# Tuning a nanobody against a Methylobacterium oryzae protein

The starting design was a 118-residue nanobody (VHH) against a protein of unassigned function from Methylobacterium oryzae, possibly just one domain of it.

Target: MEFWDRVMQEIFEIIPAGGALTPAEILPELRGVTIRGATLHKEPLNLATLKKKMDVRVSHNRYFEPRDEGRYARKVG

Starting nanobody: QVQLQESGGGLVQAGGSLRLSCAGSGRTSGIISMAWFRQAPGKEREFVSSILAKSGAAVYRDSVKGRFTIARDNAANAVYLQMNSLKPEDTAVYYCAANARFRVDYYWGQGTQVTVSS

Predicted structure:
């Protein structure tokens, strides 16, 4: 599994099934190895880059579905 | 393995309150969050609330915001759901659940019945 797919899978697991979270709620829950790995890939994770990476997946119907108030839910199916 | 035991369910009049408890035992590493789900007869199990392990942030289904409060006691390895202003539509079996890293499914308790009469 490619690094960014591992990150998206981690975020998917962080989001409660049937619930939704904002990037600001997700970011603190990421593992230290994930944060360091993003920096080593020259794309350090902050709120803006996290949202950008998640929105790319949303646009391809992968991992997440958008919700109100900037929240993201797990994509079912 | 994680084992979860719910308690505190019962029969209560509309407008009343109940406090559910969930005692956890076993694995404590890799737990992302603890949660409550509920299932009414003939309906799918639905998310109620979750509390994130690292930040302690609480998340609620919209229909229970302001009425339900989730809290965690790390020393007791327990999670609680305070349910206020209960309505008949809150009637369901309530399940405690643990979300662990590298699992597709949650660990589940056996459930506790909550019945809200009008």
């Amino acid at each position: 599994m490619e690094f960014w797919d591992r990150v998206m899978q981690e975020i998917f697991e962080i989001i409660p099934a049937g619930g939704a979270l904002t990037p600001a709620e997700i970011l603190p829950e990421l593992r230290g190895v994930t944060i360091r790995g993003a920096t080593l890939h020259k794309e350090p994770l902050n709120l803006a880059t996290l949202k950008k990476k998640m929105d790319v997946r949303v646009s391809h119907n992968r991992y997440f579905e958008p919700r109100d108030e900037g929240r993201y839910a797990r994509k079912v199916g | 393995q994680v084992q979860l035991q719910e308690s505190g369910g019962g029969l209560v009049q509309a407008g009343g309150s109940l406090r559910l408890s969930c005692a956890g035992s076993g694995r404590t590493s890799g737990i992302i969050s603890m949660a409550w789900f509920r299932q009414a007869p003939g309906k799918e199990r639905e998310f109620v609330s979750s509390i994130l392990a690292k930040s302690g942030a609480a998340v609620y289904r919209d229909s229970v915001k302001g009425r339900f409060t989730i809290a965690r006691d790390n020393a007791a390895n327990a999670v609680y759901l305070q349910m206020n202003s209960l309505k008949p539509e809150d009637t369901a079996v309530y399940y405690c659940a643990a979300n662990a890293r590298f699992r597709v499914d949650y660990y589940w308790g056996q459930g506790t019945q909550v019945t809200v009469s009008s």

All structures and binding outcomes here were predicted, and none was measured. Numbering is sequential along each chain, with no antibody scheme.

The nanobody's CDR2 lay across target Leu21 and Pro28 to Leu30, while Ile32 in CDR1 rested on target Glu13 and Ile14. CDR3 reached target Glu10, Glu13, Ala17 and Arg31. In the framework, Phe47 covered the target's Pro16 to Gly19 loop, and Asp62 formed a salt bridge with target Arg71.

## Round 1: L52V

Benchmarked against the starting design, L52V ranked far lower for predicted binding. Leu52 in CDR2 had packed against target Leu21 and Glu29, whereas the variant had no reliable pose. Valine is shorter and branches near the backbone, so it probably could not fill that space.

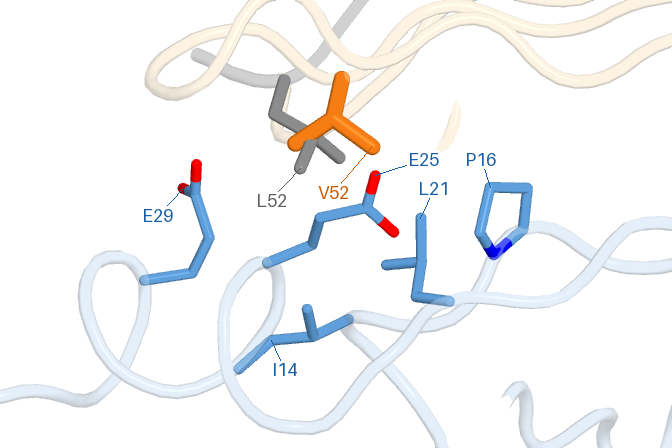
L52V near target Leu21 and Glu29, with the old side chain gray, the new one orange and target residues blue. These views use one predicted model apiece and draw its polar contacts as dashes; the text follows the consensus of the predictions, so the two can differ.

## Round 2: K54R

With K54R, the modelled complex stayed about as strong as before. Lys54 in CDR2 had hydrogen-bonded to the target backbone at Pro28 and Leu30. Arginine, also long and positive, kept the Leu30 bond and the Glu29 contacts but lost Pro28, while binder Phe102 gained contacts with target Glu13 and Arg31. Lysine stayed.

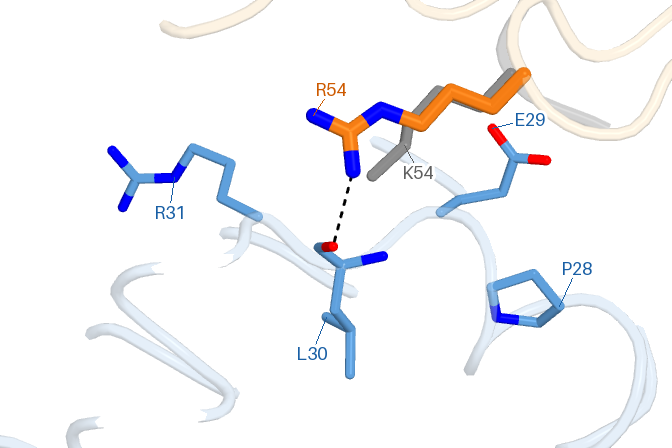
K54R beside target Pro28, Glu29 and Leu30.

## Round 3: L52K

For L52K, the predicted binding verdict was strongly unfavorable, and no convincing pose emerged. Lysine might seem a natural partner for target Glu29, but it likely put a charge where leucine had offered a greasy surface to target Leu21.

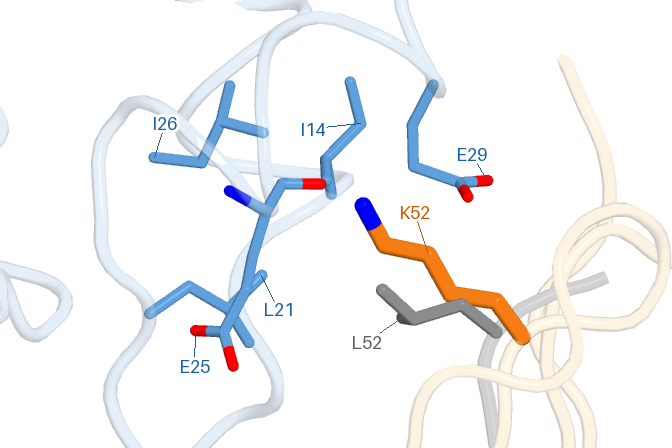
L52K laid onto the earlier design's pose, near target Leu21 and Glu29.

## Round 4: I31L

Against the starting design, I31L ranked higher for predicted binding and became the best design so far. Neither side chain at this CDR1 position touched the target consistently, and binder Lys54 lost its bond to target Pro28. The contacts do not explain the gain.

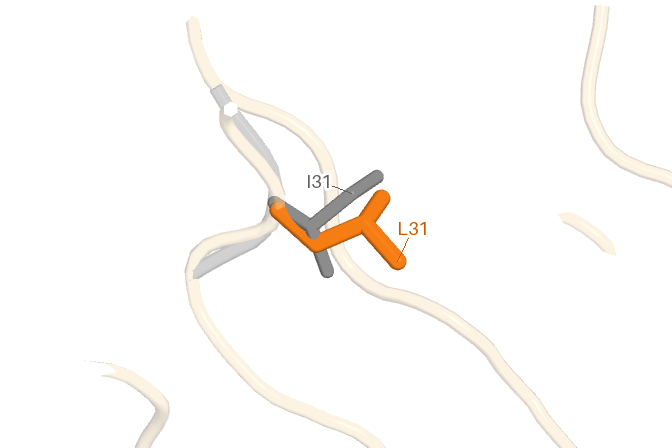
I31L, with no target residue close enough to draw.

## Round 5: I32G/V59M

Owing to I32G/V59M, the predicted complex weakened sharply, leaving no dependable pose. Ile32 had covered target Glu13 and Ile14, and Val59 in CDR2 had touched target Leu21. Glycine removes a packing side chain and methionine could crowd its site, so either might be responsible.

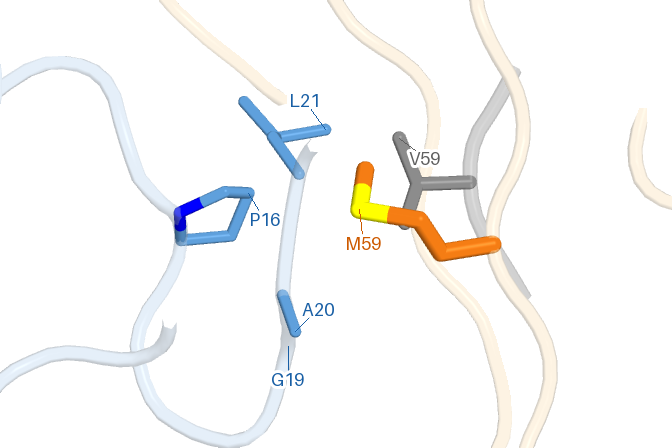
V59M near target Pro16 and Leu21.

## Round 6: S55T

Looking at S55T, the computed verdict was unfavorable, and serine stayed. Threonine kept this CDR2 position's hydrogen bonds to target Glu29 and added packing against Pro28 and Glu29. The contacts give no clear reason for the drop.

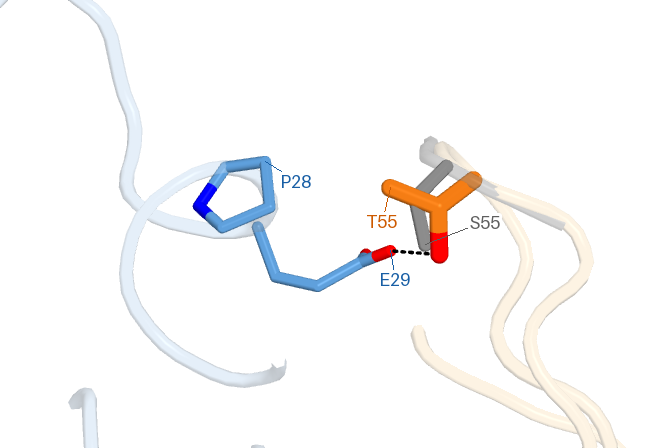
S55T beside target Pro28 and Glu29.

## Round 7: A57L

Compared with the best design so far, A57L ranked about equally for predicted binding. Ala57 in CDR2 had no lasting target contact, and leucine reached target Glu25. Touching that charged residue apparently added little, and the swap was not kept.

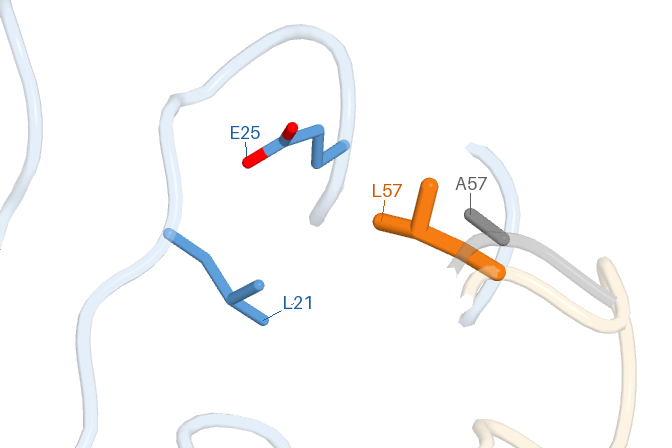
A57L near target Leu21 and Glu25.

## Round 8: F102G

After F102G, the modelled complex held about as well as before. Phe102 in CDR3 had only grazed target Glu13 and Arg31. Glycine made a backbone hydrogen bond to Glu13, and binder Val104 met target Phe12. The ring seemed dispensable here, though phenylalanine was retained.

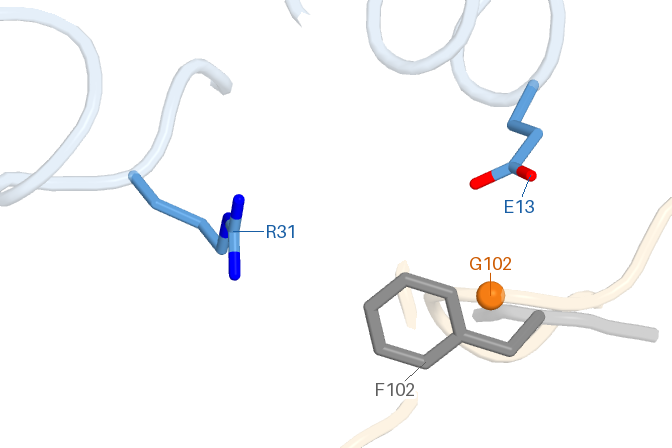
F102G near target Glu13 and Arg31.

## Round 9: L52Y

The predicted verdict on L52Y was favorable, making it the best design so far. Tyrosine kept the packing on target Glu29, traded Leu21 for Ile14, and hydrogen-bonded to the Ile14 backbone. Binder Ser50 lost target Pro16, and binder Lys54 regained its Pro28 bond while losing those to Glu29 and Leu30. A large ring plausibly filled this site better than leucine, valine or lysine.

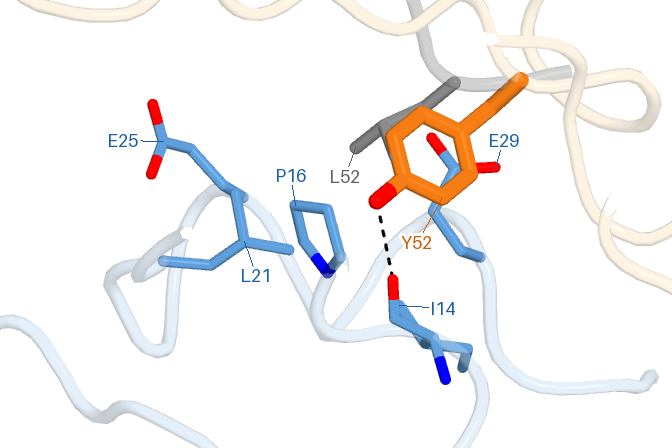
L52Y among target Ile14, Leu21 and Glu29.

## Round 10: S55D/F102V

Benchmarked against the best design so far, S55D/F102V ranked far lower for predicted binding and had no trustworthy pose. Ser55 had bonded to target Glu29, and Phe102 now bonded through its backbone to target Glu13. Aspartate beside Glu29 suggests charge repulsion, but valine's share of the loss is unknown.

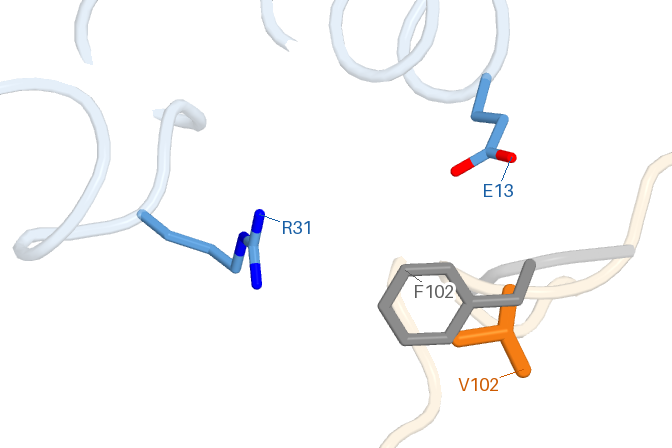
F102V laid onto the earlier design's pose, near target Glu13 and Arg31.

## Round 11: R101H

With R101H, predicted binding was essentially unchanged. Arg101 in CDR3 had formed a salt bridge with target Glu10 while sitting near the like-charged target Arg31. Histidine simply packed against both, so losing an attraction and a repulsion may have balanced out. Arginine stayed.

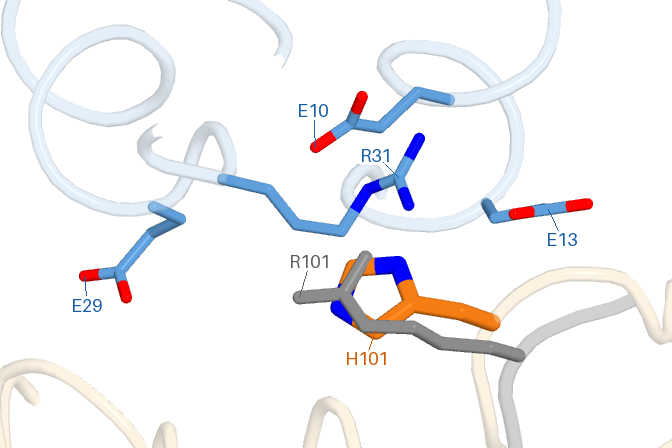
R101H near target Glu10 and Arg31.

## Round 12: Y52F/S55T

Looking at Y52F/S55T, the computed verdict was favorable, and the pair became the best design so far. Phe52 gave up the hydrogen bond to target Ile14 but packed against Ile14, Leu21 and Glu29 together. Thr55 packed on target Pro28 and Glu29 and kept one of the bonds to Glu29, while binder Lys54 recovered its Leu30 bond.

Threonine alone had fared worse alongside Leu52. Either phenylalanine outweighed that cost or the two suited each other, and this round cannot tell which.

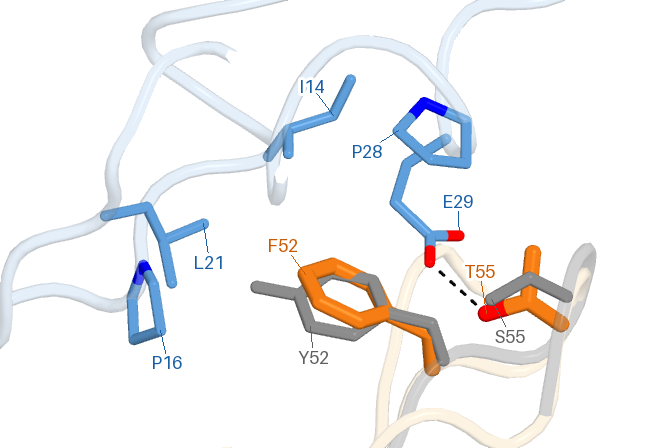
Y52F/S55T against target Ile14, Leu21, Pro28 and Glu29.

## Round 13: I32Y/K54R

Next to the best design so far, I32Y/K54R ranked far lower for predicted binding. Tyr32 still touched target Glu13 and Ile14, but Arg54 lost both of lysine's bonds to the target backbone. Binder Arg101 lost its salt bridge, although binder Val104 gained a bond to target Arg74. K54R had been tolerated earlier, which hints at tyrosine's bulk, but the surrounding design had changed since.

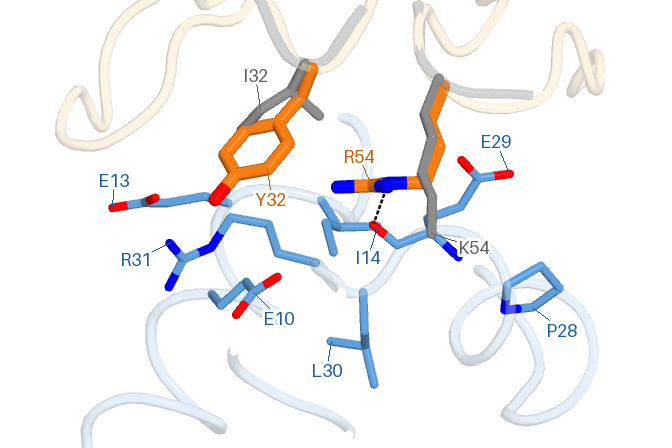
I32Y/K54R near target Glu13, Ile14 and Pro28 to Leu30.

## Round 14: T55Y/Y106F

Owing to T55Y/Y106F, the modelled complex weakened greatly. Tyr55 touched target Pro28 but lost Glu29. In CDR3, Phe106 packed on target Pro16 and Ala17 but lacked the hydroxyl for tyrosine's bond to the Ala17 backbone. Binder Val104 again bonded to target Arg74. Each swap cost a hydrogen bond, so neither can be singled out.

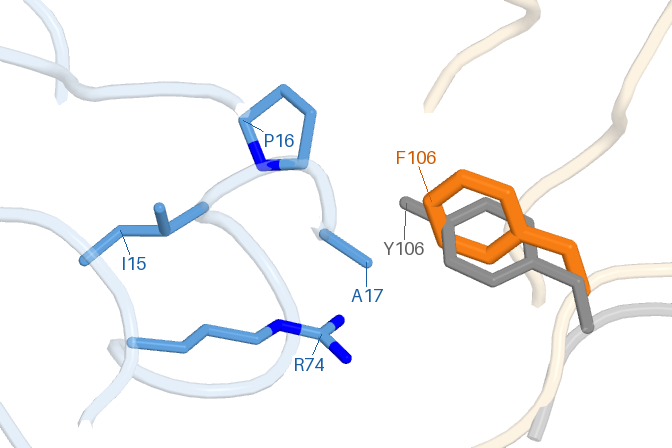
Y106F near target Pro16 and Ala17.

## Round 15: K54E/T55N

For K54E/T55N, the predicted verdict was strongly unfavorable. Glu54 kept none of lysine's target contacts, and Asn55 bonded to target Glu29 without threonine's packing. Glutamate cannot donate hydrogen bonds to backbone carbonyls and may be repelled by Glu29, though asparagine could also have contributed.

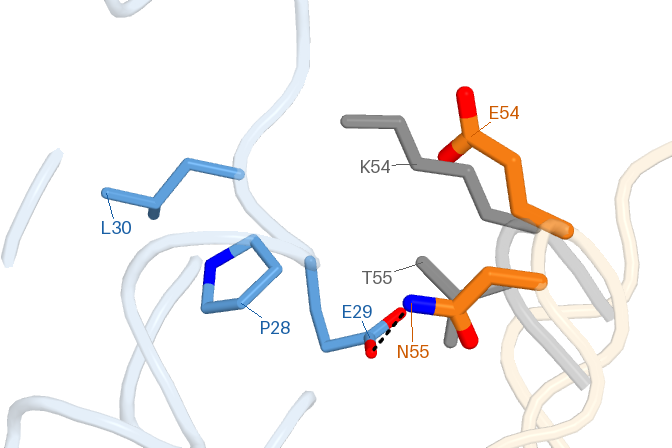
K54E/T55N beside target Pro28, Glu29 and Leu30.

## Round 16: Y106G

Set against the best design so far, Y106G ranked lower for predicted binding. Glycine lost both the packing and the hydrogen bond at target Ala17. Binder Phe47 also lost target Gly18, and binder Arg101 lost its salt bridge, suggesting that tyrosine helped seat the wider interface.

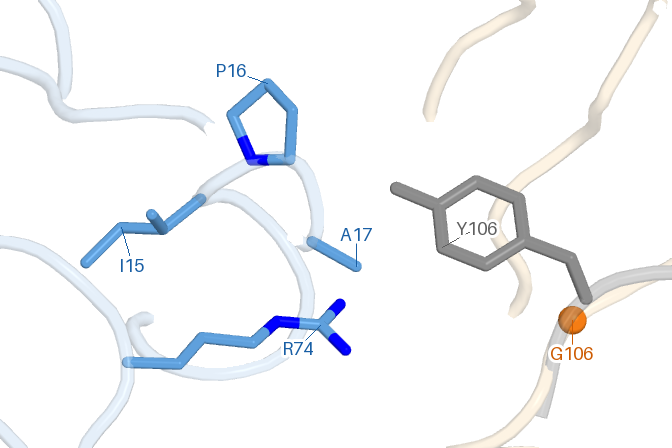
Y106G near target Pro16 and Ala17.

## Round 17: N99L

With N99L, the predicted complex weakened. Asn99 in CDR3 had hydrogen-bonded to the backbone of target Glu13, whereas leucine could only rest against that residue. Binder Val59 gained a contact with target Pro16, which apparently did not replace the polar link.

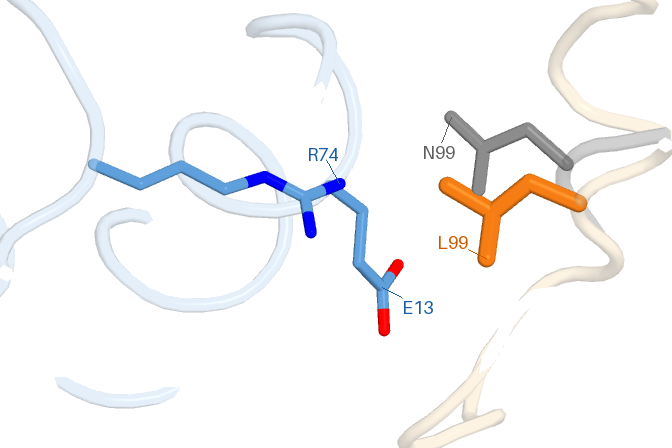
N99L near target Glu13 and Arg74.

## Round 18: F102Y/Y106W

Looking at F102Y/Y106W, the computed verdict was strongly unfavorable. Tyr102 bonded to target Arg31 in place of the backbone link to Glu13. Trp106 lost tyrosine's hydrogen bond and only brushed target Ala17 and Arg74. Tryptophan may have fitted poorly, but the swaps were not tested separately.

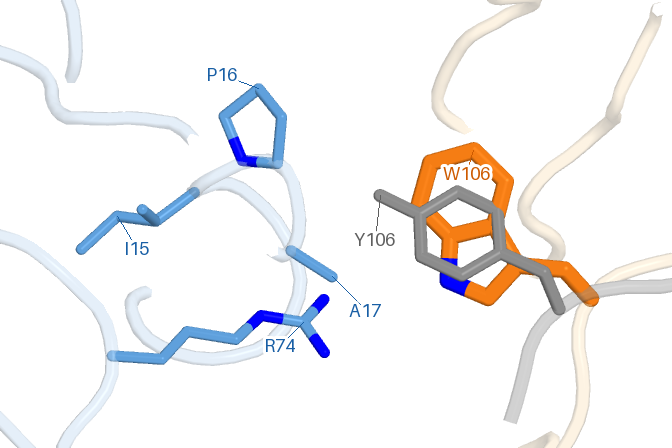
Y106W near target Ala17 and Arg74.

## The final design and what the target wants

The best design overall came from round 12 and differed from the start by I31L/L52F/S55T. Its predicted binding was far better, with a confidently modelled interface.

Final nanobody: QVQLQESGGGLVQAGGSLRLSCAGSGRTSGLISMAWFRQAPGKEREFVSSIFAKTGAAVYRDSVKGRFTIARDNAANAVYLQMNSLKPEDTAVYYCAANARFRVDYYWGQGTQVTVSS

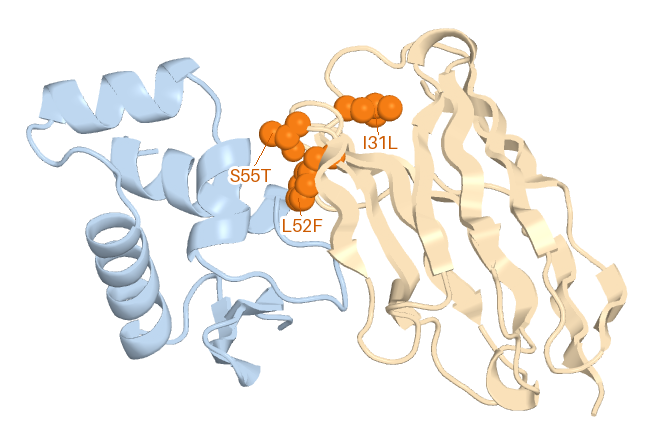
The final complex, with the target pale blue, the binder pale orange and side chains changed from the start as orange spheres.

The predictions favor an aromatic ring at binder position 52, against the target's Ile14, Leu21 and Glu29. They also favor hydrogen-bond donors facing the target backbone: Lys54 at Pro28 and Leu30, Asn99 at Glu13, and Tyr106 at Ala17. Position 55 appears to suit a small hydroxyl side chain beside target Glu29, though threonine came out ahead only together with Phe52.

Binder Leu31 was favored for unclear reasons. Ile32 and Val59 are sensible to keep, although they were only changed in pairs, and the framework contacts of Phe37, Phe47 and Asp62 went untested. Positions 57, 101 and 102 each tolerated a single swap without gain.

The predictions argue against valine or lysine at 52, leucine at 99 and glycine at 106. More tentatively, since the evidence came from paired swaps, they disfavor acids at 54 or 55 near target Glu29, bulky rings at 32 or 55, and other aromatics in place of Tyr106.